# Mutating a minibinder against a muconolactone isomerase domain

The target is a bacterial muconolactone isomerase domain-containing protein.

Target sequence: MNRLFARPVTWDLSGRGLGLLALATLAALPNTSHAQGVTPPETAASRAPAPVPTTKVLAIGSFTAKATPADWQKVLPDEVRATVLLYLDGKIDQWFVKQDQSGVVFLMNVNGASEARALLEKLPFGPAGLMEFQLIPLGPISPLRMLLNNPAK

Starting binder sequence: SEEDKRIIEALIELAKPFLSEGEFEEIEEFFEELLSEPPSEEKFDRFIEILGRAIYFGEPVNPEELKEIFE

Every structure and binding effect described here is predicted by computation, not measured.

## Trial 1: R6A, L11R, F44L

With R6A, L11R and F44L, predicted affinity decreases sharply from that of the starting design, our first parent (the best design so far). In the parent, binder Leu11 on helix 1 rests against target Val80 and Val84, Arg6 grazes target Leu88, and Phe44 on helix 3 meets target Arg81. The variant has no reliable bound structure. Placing a charge against two valines is a likely cause, though the three mutations cannot be separated.

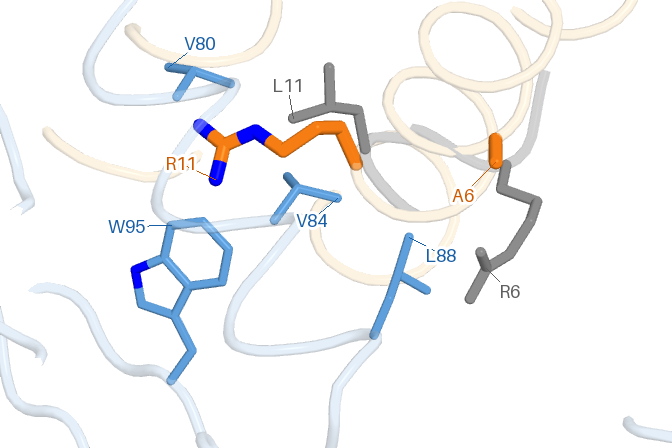
L11R and R6A near target Val80, Val84 and Leu88, with old side chains in gray, new ones in orange and target residues in blue. In every panel, a dashed line is a polar contact in that particular model; the text follows the consensus of the predictions, so the two can differ.

## Trial 2: L14Y, I48E, F57Y

The L14Y, I48E and F57Y variant greatly underperforms the parent in silico. It cannot be placed on the target with confidence. Binder Ile48 normally lies across target Pro77, Val80 and Arg81, and a glutamate may be costly to bury there, even beside an arginine. The tyrosines also add bulk and hydroxyl groups where binder Leu14 meets target Tyr87 and Trp95, and where binder Phe57 meets target Phe63 and Trp72.

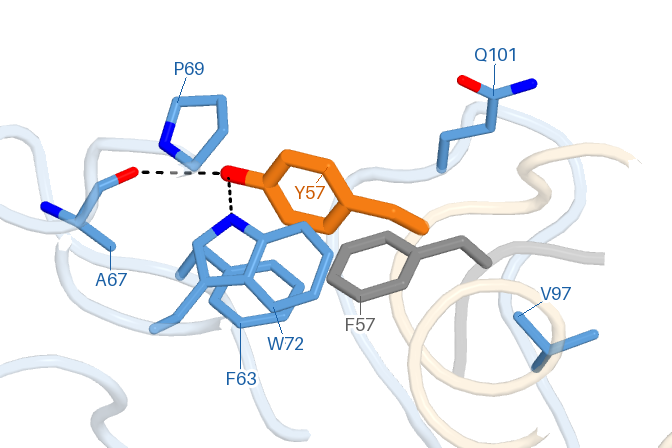
F57Y beside target Phe63, Trp72, Val97 and Gln101.

## Trial 3: A10F, Y56T, F57Y

A10F, Y56T and F57Y bring a large decrease in predicted affinity. The parent's Tyr56 fills a pocket lined by target Leu76, Glu79, Val80, Trp95, Val104 and Phe125, hydrogen bonding to Glu79 and Thr83. Threonine is probably too short for that space, while phenylalanine at binder position 10 may crowd target Tyr87 and Leu88. No dependable pose is available to check either idea.

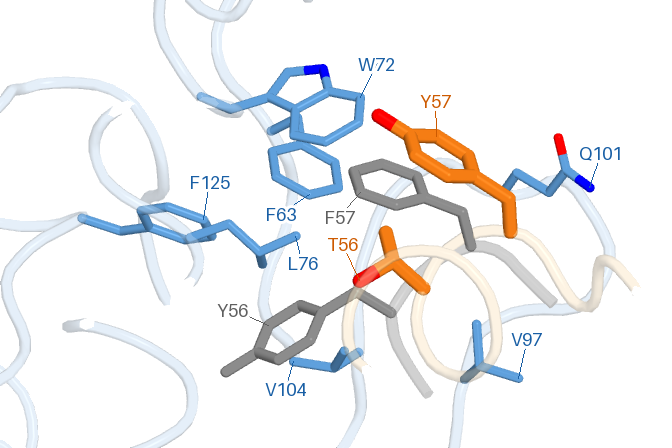
Y56T and F57Y laid onto the parent's pose, near target Phe63, Trp72, Leu76 and Phe125.

## Trial 4: R6K, F44Y, I55M

Predicted affinity is essentially unchanged by R6K, F44Y and I55M, so the parent stays. Each new binder side chain takes over its predecessor's job: Lys6 brushes target Leu88, Tyr44 leans on target Arg81, and Met55 covers target Trp95. All three preserve the general chemistry of their positions, which may be why they are tolerated.

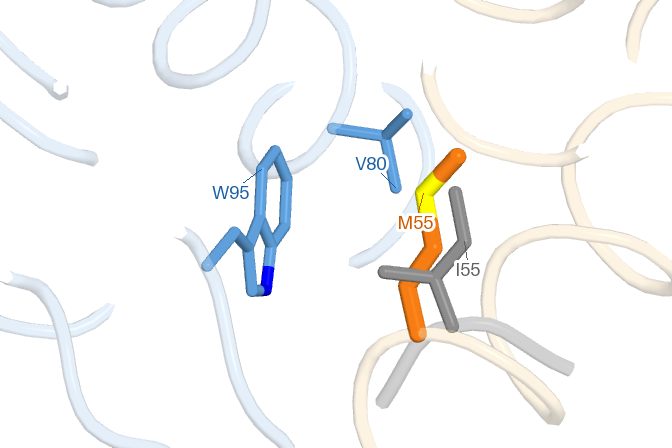
I55M next to target Val80 and Trp95.

## Trial 5: E3L, L14K, F18A

Combining E3L, L14K and F18A leaves predicted affinity about level, and the mutations are not kept. Binder Leu3 retains the contact with target Leu85, and Lys14 keeps target Tyr87 but loses Trp95. Position 18 has no lasting contact either way. The binder shifts, with its Tyr56 losing target Glu79 and Val80 while its Glu41 gains a salt bridge to target Arg81, so gains and losses may cancel.

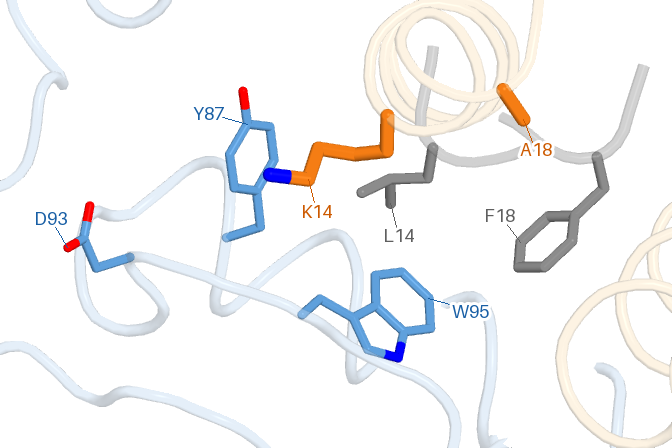
L14K and F18A near target Tyr87, Asp93 and Trp95, with the parent laid onto the new pose.

## Trial 6: L11W, I48E, F57V

A binder carrying L11W, I48E and F57V underperforms in silico. Its placement is uncertain, and each mutation disturbs a nonpolar contact. Tryptophan is a much larger neighbor for target Val80 and Val84, glutamate again brings charge toward target Pro77 and Val80, and valine removes the ring that lay against target Phe63 and Trp72.

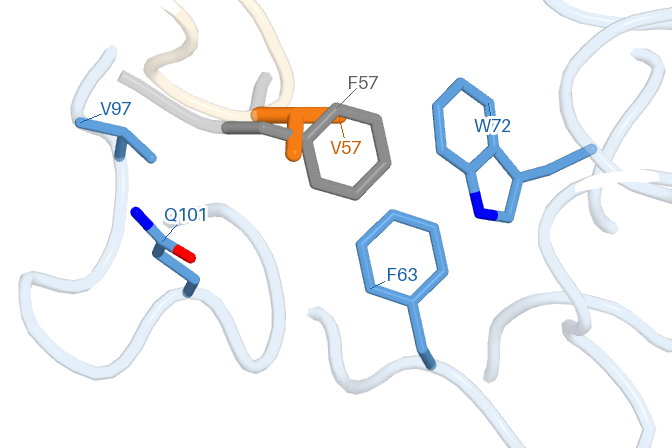
F57V laid onto the parent's pose, with target Phe63, Trp72, Val97 and Gln101.

## Trial 7: A15L, I55L, N62D

With A15L, I55L and N62D, predicted affinity increases, and this variant becomes the parent. Binder Leu55 keeps isoleucine's contact with target Trp95 and adds a backbone hydrogen bond to it, while binder Tyr56 now reaches target Phe63. Leucine branches farther from the backbone than isoleucine, which may let the end of helix 3 settle closer. Binder positions 15 and 62 make no consistent target contact, but could contribute indirectly.

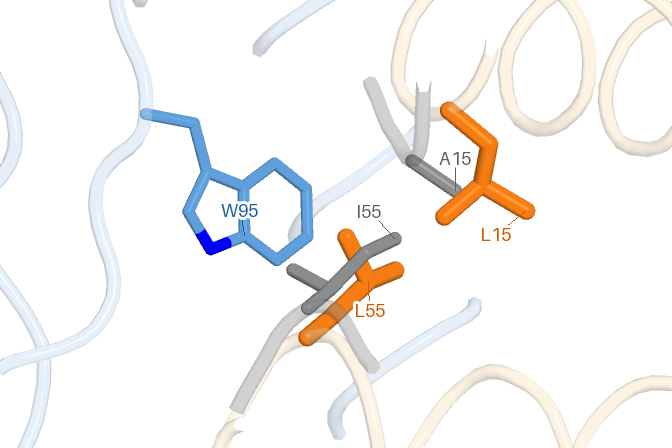
I55L and A15L with target Trp95, the previous parent laid onto the new pose.

## Trial 8: D4Q, A10L, G52W

D4Q, A10L and G52W decrease predicted affinity steeply against the new parent. The variant finds no convincing pose. Binder Gly52 sits just within reach of target Leu76 and Val80, so tryptophan there plausibly holds helix 3 away. Glutamine also removes the charge behind binder Asp4's salt bridge to target Arg81, and Leu10 adds bulk facing target Tyr87 and Leu88.

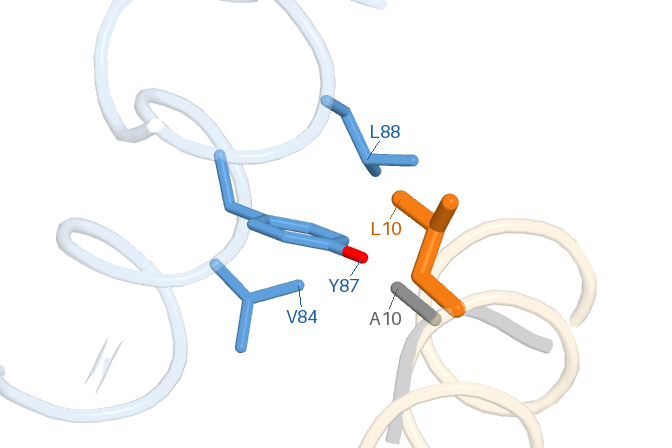
A10L laid onto the parent's pose, facing target Val84, Tyr87 and Leu88.

## Trial 9: L14V, Y56F, F57G

The combination of L14V, Y56F and F57G underperforms the parent in silico. With no trustworthy pose, only the old contacts offer clues. Glycine removes the binder ring that meets target Phe63 and Trp72 and may loosen the helix end, while valine has less reach toward target Tyr87 and Trp95. Binder Phe56 keeps a ring for the pocket but lacks the hydroxyl that bonded to target Glu79 and Thr83.

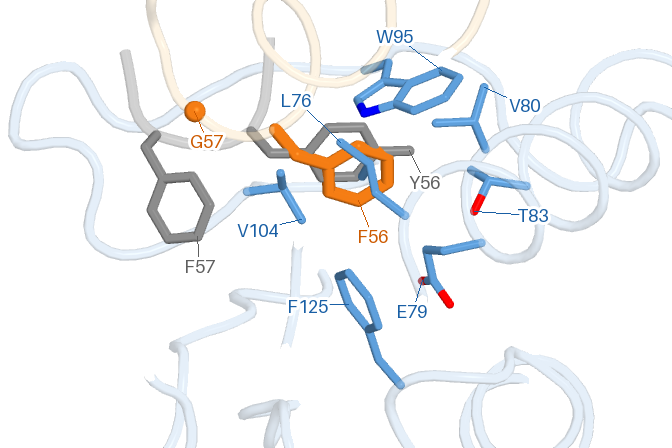
Y56F and F57G with target Leu76, Glu79, Thr83, Trp95 and Phe125.

## Trial 10: L14M, Y56W, G58I

Predicted affinity decreases with L14M, Y56W and G58I. The bound arrangement is again unclear. Tryptophan may fit the pocket around binder position 56 awkwardly, and isoleucine restricts a loop position where glycine skimmed target Val97. Methionine is a milder change, keeping a nonpolar chain opposite target Tyr87 and Trp95.

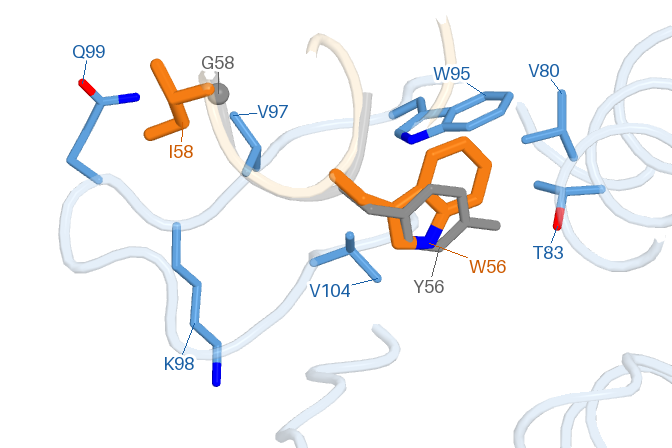
Y56W and G58I among target Val80, Trp95, Val97 and Val104.

## Trial 11: I7E, A54L, L55M

Mutations I7E, A54L and L55M make the binder underperform by a wide margin in silico. No reliable complex emerges. The parent's Ile7 lies against target Arg81, Val84 and Leu85, and putting a carboxylate on that largely greasy patch is a likely liability. Leu54 also adds bulk near target Val97, and Met55 replaces the leucine whose backbone bonded to target Trp95.

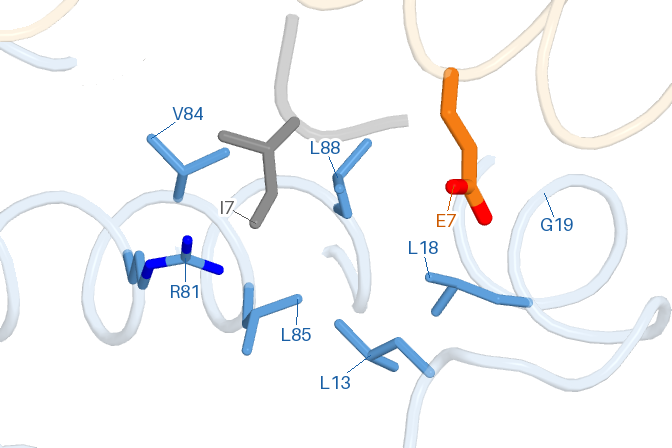
I7E laid onto the parent's pose, near target Arg81, Val84, Leu85 and Leu88.

## Trial 12: E41Q, E49S, Y56F

The E41Q, E49S and Y56F variant outperforms the parent in silico and replaces it. Binder Phe56 gives up the hydrogen bonds to target Glu79 and Thr83, along with the Phe63 contact, but stays in the pocket and now rests against Thr83. The hydroxyl therefore looks dispensable, which points suspicion in trial 9 toward the other two mutations.

Binder Gln41 has no stable contact and Ser49 only grazes target Leu76 and Pro77, although removing their negative charges could matter. Elsewhere, binder Arg53 gains contact with target Trp72, and binder Glu3 takes over from Asp45 in pairing with target Arg81.

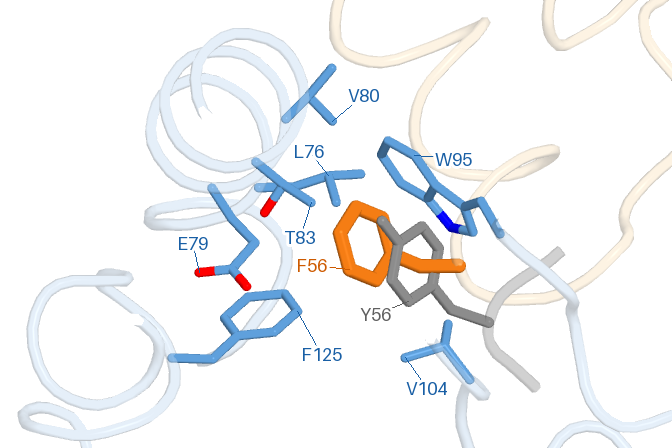
Y56F surrounded by target Leu76, Glu79, Val80, Thr83, Trp95, Val104 and Phe125.

## Trial 13: D4Q, I7H, E9F

After D4Q, I7H and E9F, predicted affinity decreases. Binder Gln4 loses the salt bridge to target Arg81, and as the pose shifts, binder Glu3 lets go of target Arg81 and Leu85, although Asp45 regains its bridge. His7 still touches target Arg81, Val84 and Leu85, but is more polar than isoleucine, and Phe9 stays out of the interface. A weaker hold by the start of helix 1 is a reasonable reading.

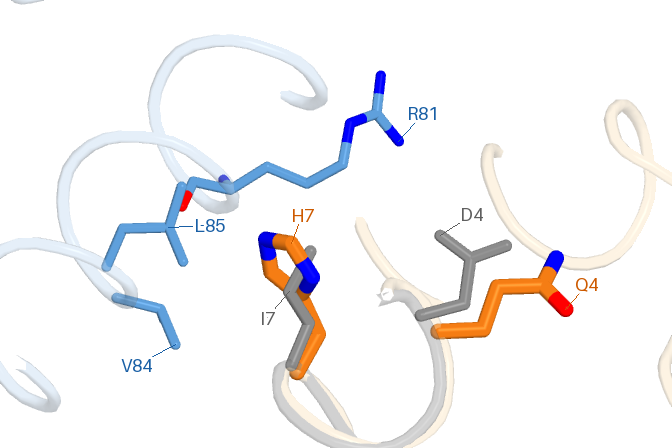
I7H and D4Q by target Arg81, Val84 and Leu85, with the parent laid onto the new pose.

## Trial 14: L11A, E28L, P63L

L11A, E28L and P63L bring a large increase in predicted affinity, and all three pass into a new parent. None of the new side chains holds a contact with the target, and Ala11 even gives up leucine's contact with target Val84. Elsewhere, binder Asp45 replaces Glu3 in bridging to target Arg81, Ile48 gains contact with that arginine, and Phe57 gains a backbone hydrogen bond to target Gln101.

These changes do not readily explain so large an effect. A smaller residue at position 11 might let the helices seat better, and replacing proline might steady helix 4, but no mutation is tested alone.

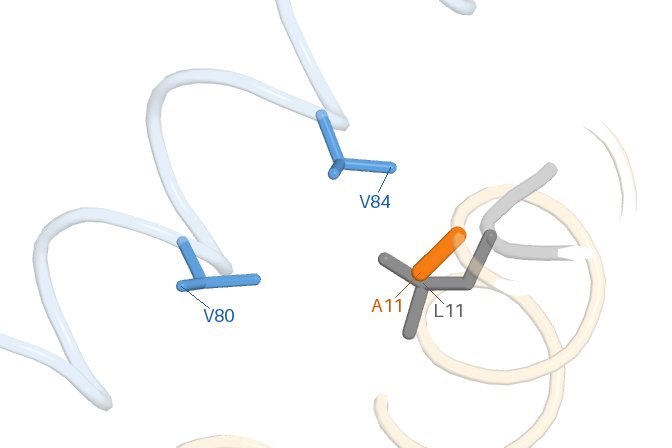
L11A opposite target Val80 and Val84.

## Trial 15: E3D, D45E, F56D

Carrying E3D, D45E and F56D, the binder heavily underperforms its new parent in silico. Of the whole target pocket that surrounded Phe56, Asp56 reaches only Val104. A short, charged side chain is a poor match for a mostly nonpolar cavity bordered by target Glu79, and is probably the main problem. Binder Glu45 also loses the salt bridge to target Arg81, and Asp3 no longer meets target Leu85.

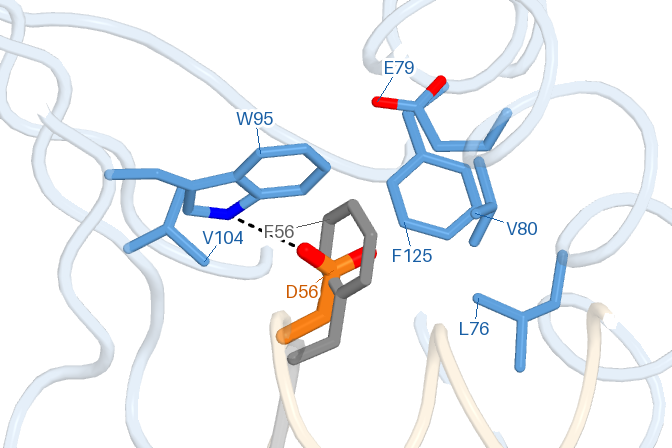
F56D with target Glu79, Trp95, Val104 and Phe125, the parent laid onto the new pose.

## Trial 16: E9K, Q41E, L55I

Introducing E9K, Q41E and L55I decreases predicted affinity. Binder Ile55 still lies against target Trp95, but the backbone hydrogen bond disappears, mirroring trial 7. That strengthens the case for leucine without proving it, because Glu41 also loses a faint contact with target Arg81, and Lys9 reverses a charge outside the interface.

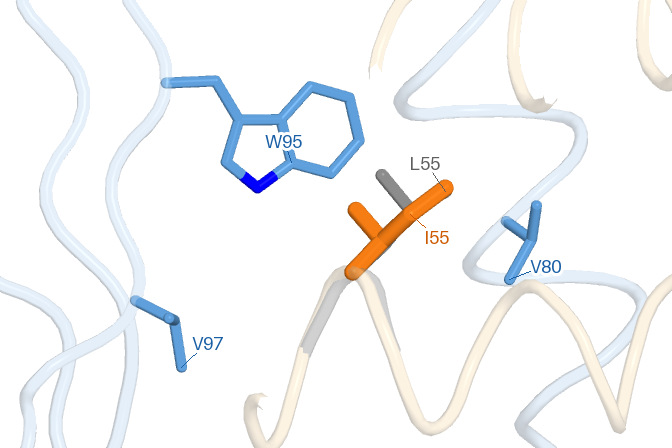
L55I alongside target Val80, Trp95 and Val97.

## Trial 17: L14G, I48V, F56I

The variant with L14G, I48V and F56I underperforms in silico. All three binder side chains shrink, and all lose contacts. Gly14 leaves target Tyr87 and Trp95, Val48 falls short of target Arg81, and Ile56 gains target Phe63 but loses Leu76, Thr83, Trp95 and Phe125. The backbone bond from binder Phe57 to target Gln101 goes too, consistent with a generally looser fit.

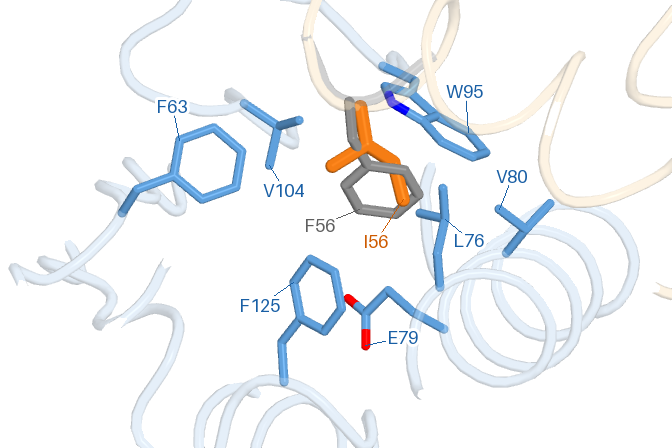
F56I near target Phe63, Leu76, Val80 and Trp95, with the parent laid onto the new pose.

## Trial 18: S49L, G52F, F56W

With S49L, G52F and F56W, predicted affinity decreases greatly. Yet the larger binder residues all find partners: Leu49 meets target Pro77, Phe52 meets target Val80 and Val84, and Trp56 extends to target Phe63 and Met131. Meanwhile, binder Asp45 and Ile48 lose target Pro77, and Leu55 loses its backbone bond to target Trp95. The added bulk seems to compromise the seating of helix 3 as a whole.

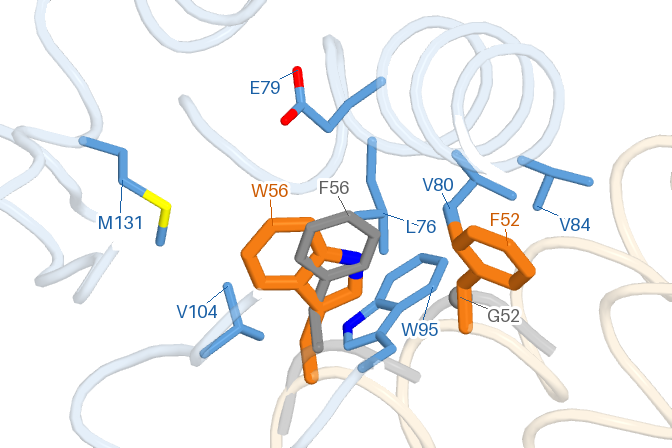
F56W and G52F among target Leu76, Val80, Val84, Trp95 and Met131.

## Trial 19: D45A, L55F, G58Y

D45A, L55F and G58Y yield a binder that underperforms markedly in silico, and the parent stays. Ala45 cannot form the salt bridge to target Arg81, and binder Ile48 also loses touch with that arginine. Phe55 still contacts target Trp95, but without the backbone hydrogen bond. Tyr58 settles against target Val97 and hydrogen bonds to Gln99, which apparently does not make up for the losses.

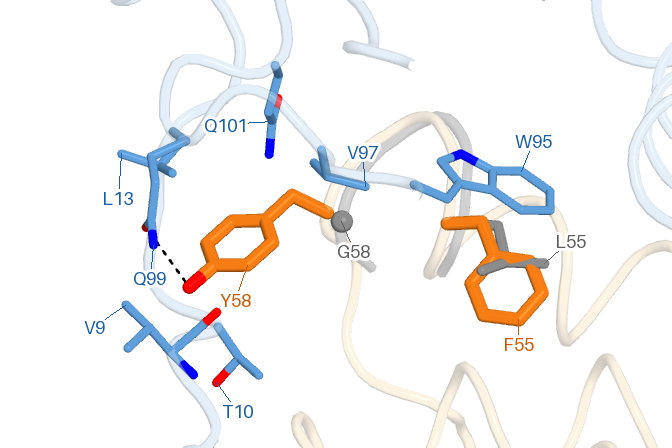
L55F and G58Y near target Trp95, Val97 and Gln99, with the parent laid onto the new pose.

## What this target wants from a binder

The best design is the one from trial 14, with far higher predicted affinity than the start. It combines A15L, I55L and N62D from trial 7, then E41Q, E49S and Y56F from trial 12, and finally L11A, E28L and P63L.

Final binder sequence: SEEDKRIIEAAIELLKPFLSEGEFEEILEFFEELLSEPPSQEKFDRFISILGRALFFGEPVDLEELKEIFE

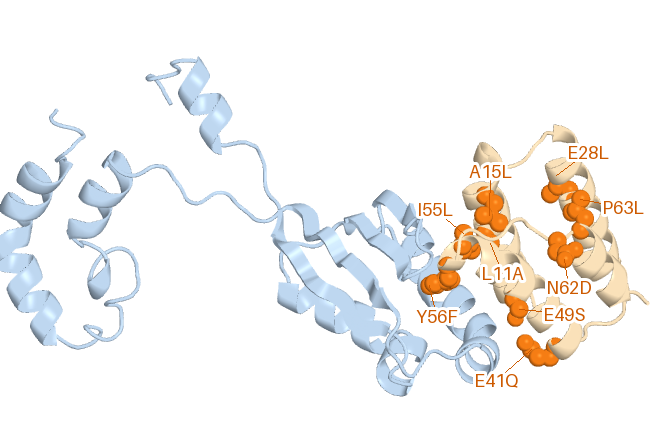
The final complex, with the target in pale blue, the binder in pale orange and side chains that differ from the start as orange spheres.

The predictions favor a hydrophobic cluster at the end of binder helix 3. Phe56 fills the target pocket around Leu76, Val80, Trp95, Val104 and Phe125, where tyrosine also fits but its hydroxyl is not required. Binder Phe57 lies against target Phe63 and Trp72, and Leu55 against target Trp95, with backbone hydrogen bonds to target Gln101 and Trp95 respectively.

Along the target helix, the favored design offers Asp4 and Asp45 to target Arg81 and covers the nearby nonpolar surface with binder Ile7 and Ile48. Binder Leu14 reaches target Tyr87 and Trp95, although lysine is tolerated there in one combination. Binder positions 10, 11 and 52 are small, as alanine, alanine and glycine.

The predictions disfavor variants with charge at binder positions 7, 11, 48 or 56, bulk at 10 or 52, a smaller side chain or tryptophan at 56, or loss of the acids at 4 and 45. Because every trial changes three residues together, these preferences are inferred from patterns across variants. Added contacts alone are a poor guide: the predictions favor side chains that fit while preserving the salt bridges and backbone hydrogen bonds around them.